Biochemist: How does a binder grip a site where acidic side chains surround an exposed strand edge and a few hydrophobic residues? The target is the UPF0201 protein Metbo_1162 from Methanobacterium.

Its sequence is: MNCKVTVRAKVNPTEELDKVIRAISNIFDYEELEIGDGYVEVTGDENSVLKLKEELKNRKIRDTANKMLFKGIENNKISFSLGKQAALVSVPNFVDSKMSALGELDVEIETDNPEVFIAWITHKEEDEE

The starting minibinder, 73 residues long, is: SLIVIIIVNFEGEEYKWTVDAGSSREMAEKLLALRDELRKNREIDPKVISTATHLVTALIEALERRAAREANQ

Predicted structure:
């Protein structure tokens, strides 16, 4: 599965930078980390979401993830957001809109086939029969 | 392997530092060296240096924590 995964989060003046990095790192792996004043952004390939894929299985939230990912399709990109506080305890909590003043983890996945990607990341192993 | 990019925008100018390392410990060591170099720099506006130093310091703390966990696996 070929894709480019980008995760971006605001770092507000009242937030600790290391906690924002930790929230991202708990859910995603990455090859590149960019930090500027007021934000953190990480970038990686399909390996970046392997932990997320496993968490979707273990927590049995694949149907919710499937719906949220499909809602986020635009051309060759899938956009969705995860709660920052839940990510600090390694829980992927999909949020429908920008509901927090402090912002969320904003995820963008660039892929040639979003529908195939969503089927892959929300797939159950027994469904392969 | 990890690439860290630190960006400070000040008065319409972009200041950028890039560091590449193979482990969290190596990255923390390189960021410590970068912070020492930032503290010696007298050509860049002190506000830019202060901001970059703050970002680097927070990164060092996060990466040292990761390096300690990697050593205890």
């Amino acid at each position: 599965m070929n894709c480019k995964v980008t995760v971006r989060a605001k770092v507000n003046p009242t937030e600790e930078l290391d906690k924002v990095i930790r929230a991202i790192s708990n859910i995603f792996d990455y090859e590149e980390l960019e930090i500027g004043d007021g934000y953190v952004e990480v970038t990686g390939d399909e390996n970046s979401v392997l932990k997320l894929k496993e968490e979707l299985k273990n927590r049995k939230i694949r149907d919710t993830a499937n719906k949220m990912l499909f809602k986020g399709i635009e051309n060759n990109k899938i956009s969705f957001s995860l709660g920052k506080q839940a990510a600090l305890v390694s829980v992927p909590n999909f949020v429908d809109s920008k509901m927090s003043a402090l912002g969320e983890l904003d995820v963008e996945i660039e892929t040639d086939n979003p529908e195939v990607f969503i089927a892959w990341i929300t797939h159950k192993e027994e469904d392969e029969e | 392997s990890l690439i860290v990019i630190i960006i400070v925008n000040f008065e319409g100018e972009e200041y950028k530092w890039t560091v590449d390392a193979g482990s969290s410990r190596e990255m923390a060591e390189k960021l410590l060296a970068l912070r020492d170099e930032l503290r010696k720099n007298r050509e860049i506006d002190p506000k830019v240096i202060s901001t970059a130093t703050h970002l680097v310091t927070a990164l060092i703390e996060a990466l040292e924590r990761r390096a300690a966990r990697e050593a205890n696996q």

Structural biologist: It has to satisfy backbone groups and cover nonpolar surface while accommodating those charges. Here the binder's first strand pairs with target E31, L33 and I35, and its second helix lies against target L17, D18 and I35. All the structures and binding effects I describe are computed, not measured.

Biochemist: With the starting design as the current lead, what does A to V at position 58 do?

Structural biologist: Binder A58, in the second helix, rests against target L17. Predicted affinity decreases. Valine still touches L17, so the contacts don't explain the loss, though beta-branched residues generally suit helices less well.

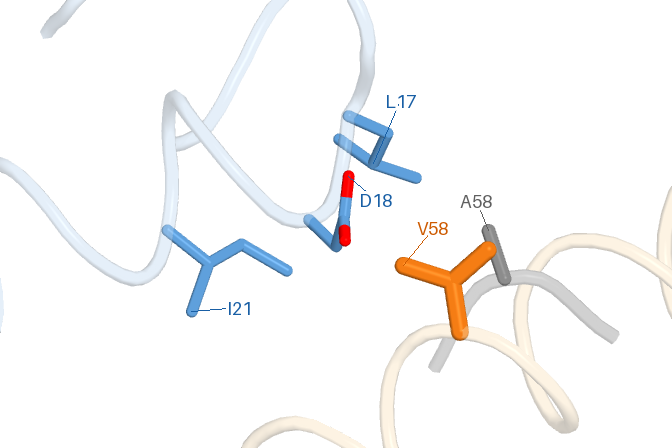
A to V at position 58, with the old side chain gray, the new one orange, and target L17, D18 and I21 blue. Only one of the repeated predictions is pictured each time, with dashes for its possible hydrogen bonds; only those that persist from model to model count as bonds in the text.

Biochemist: And next door, L to R at position 59?

Structural biologist: The leucine lies against target I35. Arginine is predicted to impair binding severely. No reliable bound arrangement emerges, but I suspect that a long, charged side chain fits poorly against this hydrophobic patch.

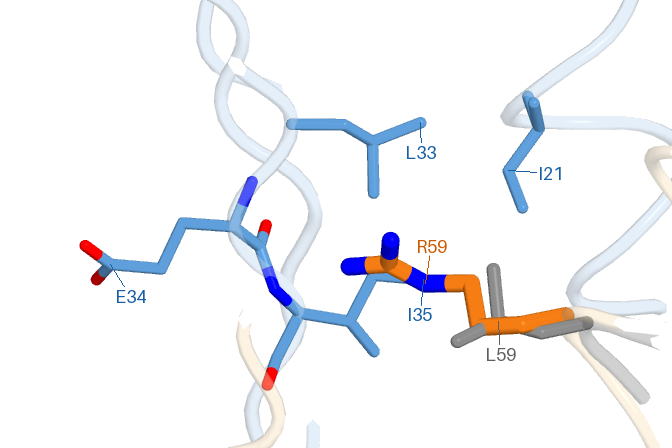
L to R at position 59, superimposed on the earlier design's pose, with target I21, L33, E34 and I35.

Biochemist: What about I to E at position 5, on the strand?

Structural biologist: Binder I5 touches target E32 and E34, and its backbone hydrogen-bonds to L33 and I35. Predicted affinity is essentially unchanged. Glutamate brings a like charge near E34, but the backbone bonds survive and may matter more.

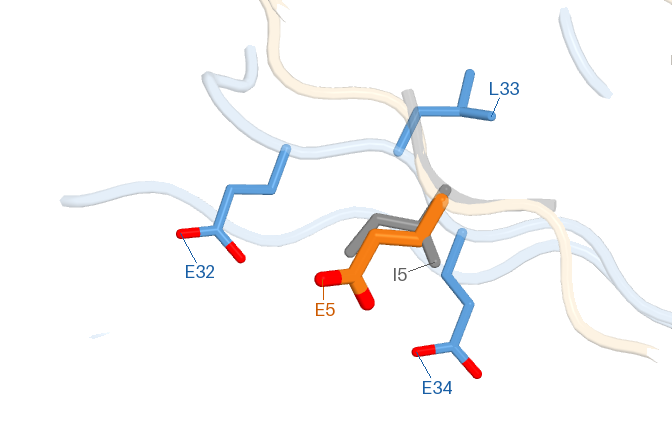
I to E at position 5, beside target E32, L33 and E34.

Biochemist: How does I to N at position 6 fare?

Structural biologist: This strand isoleucine only grazes target I35. Predicted affinity decreases sharply. Asparagine hydrogen-bonds to target E34 and Y39 and pairs its backbone with I35, while binder L2 now pairs with target E31 and L33. That suggests the strand slips out of register, at a cost the new bonds don't repay.

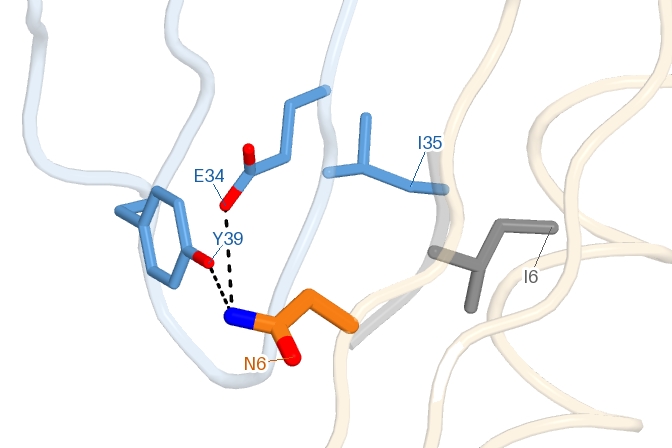
I to N at position 6, with the old binder superimposed on the new pose, near target E34, I35 and Y39.

Biochemist: What happens with L to W at position 2?

Structural biologist: Binder L2, at the start of the strand, leans on target Y30. Predicted binding stays about level. Tryptophan also reaches target E31 and L33, but the wider contact apparently adds little.

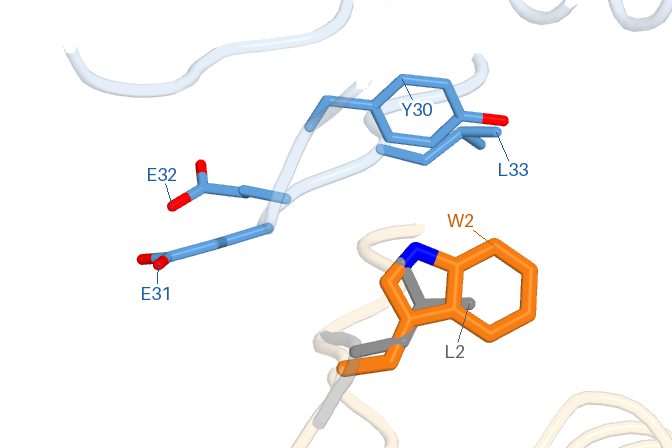
L to W at position 2, alongside target Y30, E31, E32 and L33.

Biochemist: And I to V at position 3?

Structural biologist: Binder I3 contacts target E32 and pairs through its backbone with E31 and L33. Predicted affinity holds steady. Valine gives up the E32 contact but keeps the pairing, probably this position's main contribution.

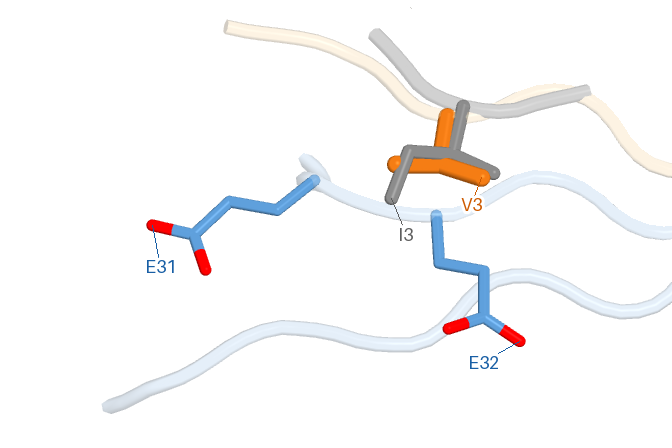
I to V at position 3, near target E31 and E32.

Biochemist: What of L to M at position 2?

Structural biologist: The current lead still has leucine against target Y30, and this variant is predicted to bind about equally well. Methionine touches target Y30 and L33, while binder R66 loses its hydrogen bond to Y30. Small gains and losses may cancel.

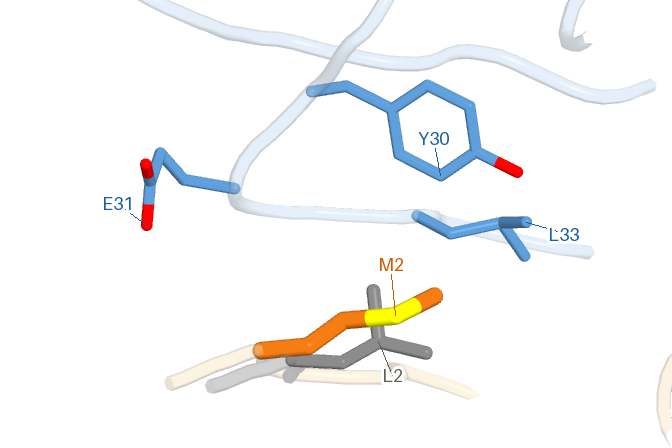
L to M at position 2, with target Y30, E31 and L33.

Biochemist: How about V to A at position 4?

Structural biologist: This strand valine only brushes target L33. There is no appreciable change in predicted affinity. Alanine brushes it too, so presumably little contact is lost.

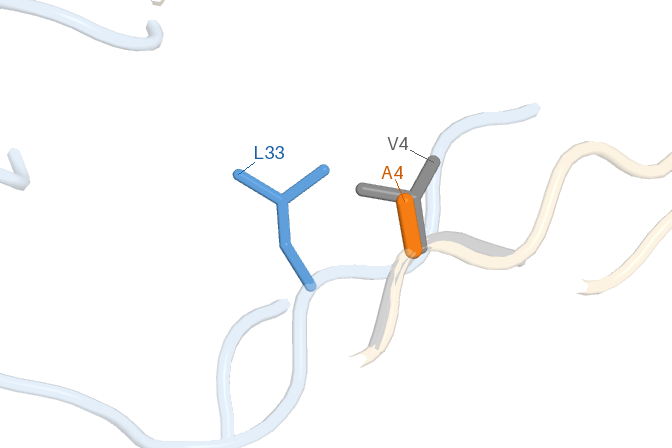
V to A at position 4, next to target L33.

Biochemist: Back on the helix, what does L to N at position 55 do?

Structural biologist: Binder L55 sits against target I35 and G36. Asparagine is predicted to improve binding, and this variant becomes the current lead. N55 meets target L17 and I35, while binder A58, L59 and R65 gain contacts with target D18, I21 and R22, respectively. The smaller residue may let the binder's helix settle against the target's.

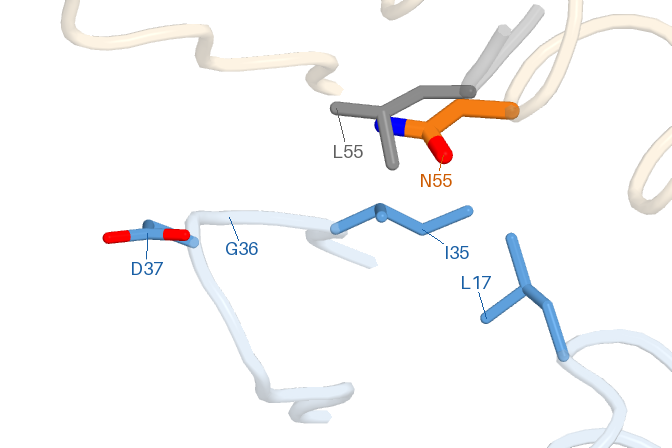
L to N at position 55, among target L17, I35, G36 and D37.

Biochemist: On that background, what about I to R at position 5?

Structural biologist: The isoleucine still lies across target E32 and E34. Predicted affinity hardly moves. Arginine forms salt bridges with both and keeps the backbone pairing. Perhaps the cost of desolvating and ordering it offsets the attraction.

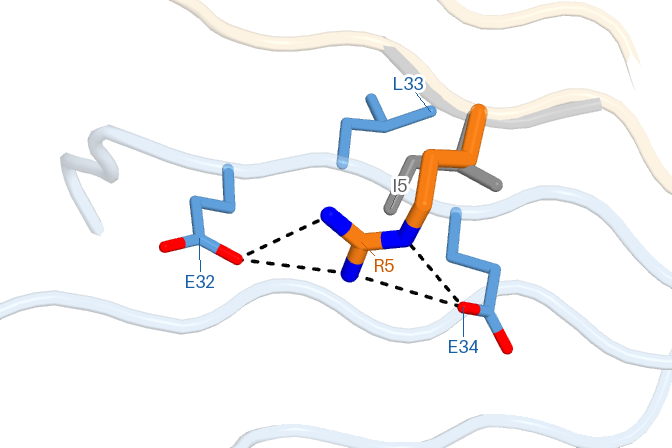
I to R at position 5, facing target E32, L33 and E34.

Biochemist: And I to A at position 7?

Structural biologist: Binder I7 covers target E34 and pairs its backbone with I35. The change is predicted to impair binding. Alanine keeps the pairing but loses the E34 contact, and binder R66 loses its bond to the backbone of target Y30. Side-chain bulk probably helps seat this end of the strand.

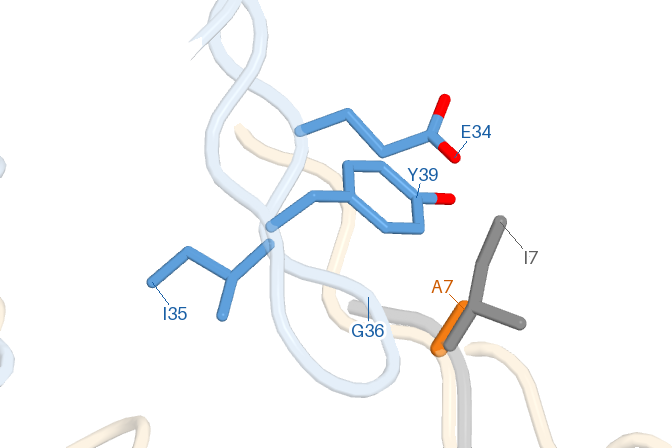
I to A at position 7, near target E34, I35, G36 and Y39.

Biochemist: What happens with L to A at position 59?

Structural biologist: In the current lead, this leucine touches target I21, L33 and I35. Predicted affinity increases, so alanine joins N55 in the current lead. A59 only skims L33 and I35, but binder V4 and I6 now rest against them, although a few contacts elsewhere disappear. A small residue may leave the strand room to close in, which would also fit arginine's poor showing.

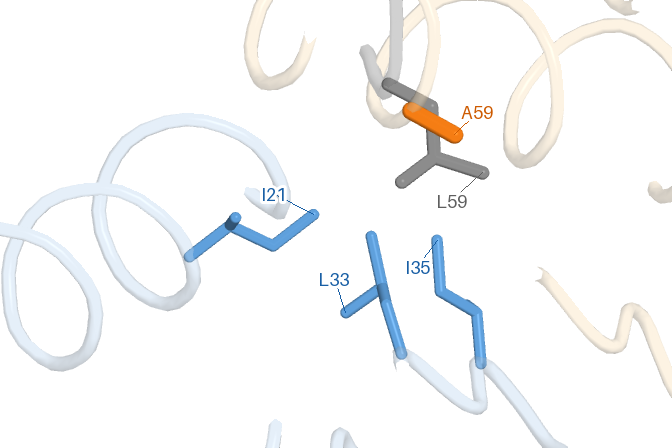
L to A at position 59, opposite target I21, L33 and I35.

Biochemist: How does V to L at position 8 fare?

Structural biologist: This strand valine makes glancing contact with target D37. Predicted binding is much the same. Leucine is just as peripheral, so its extra carbon likely has nothing to engage.

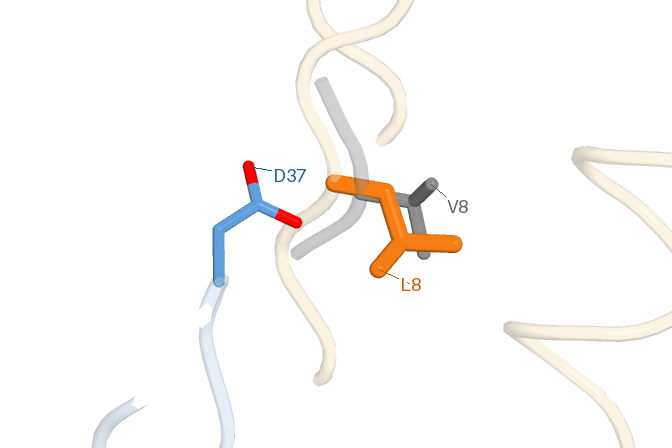
V to L at position 8, near target D37.

Biochemist: What about R to F at position 66?

Structural biologist: Binder R66 reaches from the helix to hydrogen-bond with the backbone of target Y30. Predicted affinity decreases. Phenylalanine cannot make that bond and lies against target S25 instead. Binder A58 and A62 regain contacts, but R65 and R69 lose their salt bridges to target D18 and D29. The arginine may help hold this polar network in place.

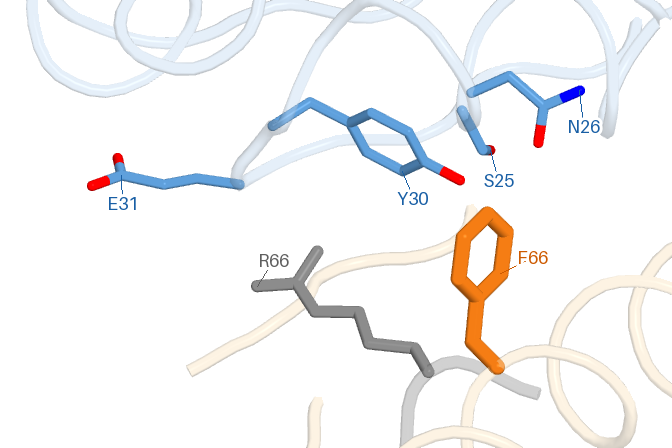
R to F at position 66, with target S25, N26, Y30 and E31.

Biochemist: And I to H at position 5?

Structural biologist: The current lead's isoleucine contacts target E32 and E34. Histidine leaves predicted affinity about where it is. The E32 contact goes, as does the salt bridge from binder R69 to target D29, but the E34 contact and backbone pairing remain and seem sufficient.

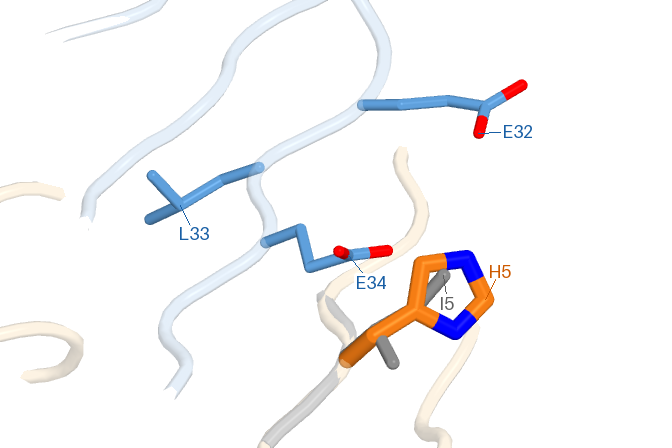
I to H at position 5, beside target E32, L33 and E34.

Biochemist: What does I to V at position 5 do?

Structural biologist: It shortens the same isoleucine over target E32 and E34, with a neutral predicted effect. Valine keeps and loses the same contacts as histidine, again suggesting that the backbone does the work here.

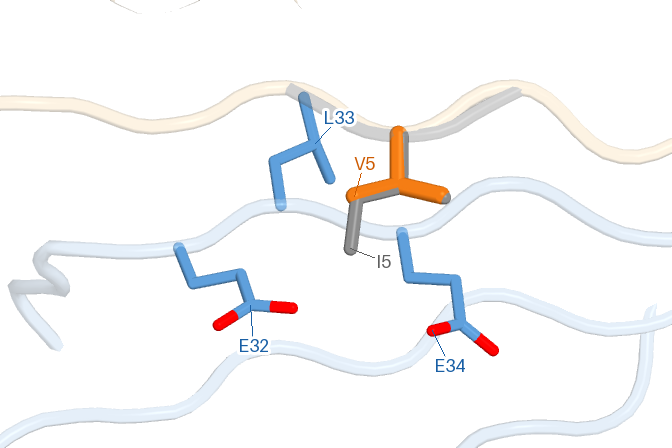
I to V at position 5, alongside target E32, L33 and E34.

Biochemist: And V to M at position 8?

Structural biologist: Binder V8 scarcely reaches target D37. Predicted affinity is similar with methionine. Like leucine, it only grazes D37, so this side chain probably contributes little.

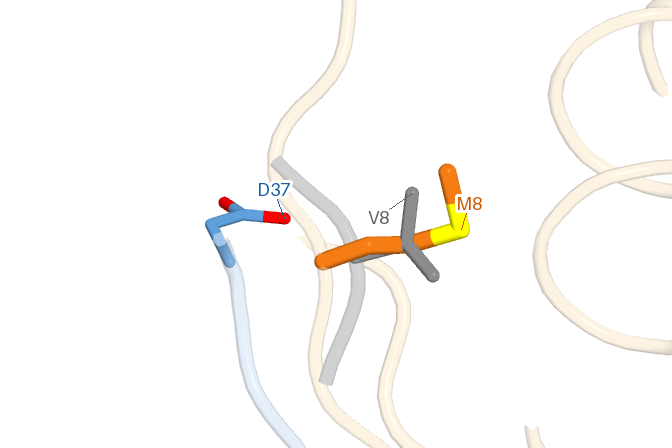
V to M at position 8, next to target D37.

Biochemist: Which design comes out best overall?

Structural biologist: The one carrying L to N at position 55 and L to A at position 59. It is predicted to bind far better than the start, with a confidently modelled interface.

Its sequence is: SLIVIIIVNFEGEEYKWTVDAGSSREMAEKLLALRDELRKNREIDPKVISTATHNVTAAIEALERRAAREANQ

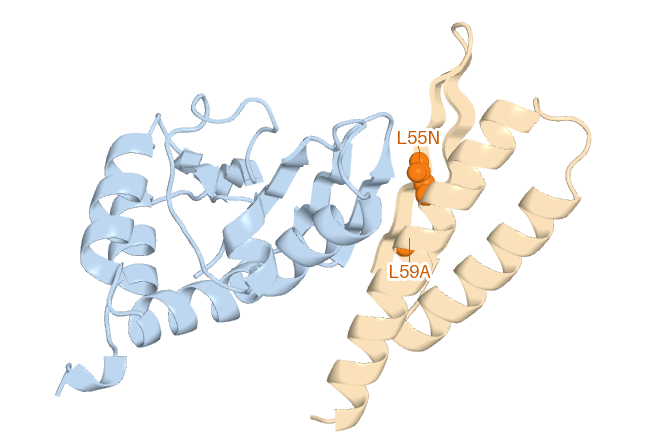
The whole final complex, with the target pale blue, the binder pale orange, and side chains that differ from the start as orange spheres.

Biochemist: So what does this target want from a binder?

Structural biologist: The predictions favor a strand held in register, with binder positions 3, 5 and 7 bonding to the backbone of target E31, L33 and I35. They prefer hydrophobic isoleucine to asparagine at position 6 and to alanine at position 7. Positions 2, 3, 4, 5 and 8 tolerate the changes tried, and even salt bridges from position 5 bring no clear predicted gain.

On the binder's helix, they favor compact side chains facing target L17, L33 and I35: asparagine at 55 and alanine at 58 and 59. Further along, they favor arginine at 66 for bonding to the backbone of target Y30. Binder R65 and R69 flank it with salt bridges to target D18 and D29, though no variant changes either one.

Above all, the predictions argue against a large, charged residue at 59 and a polar one at 6 that could shift the strand's register.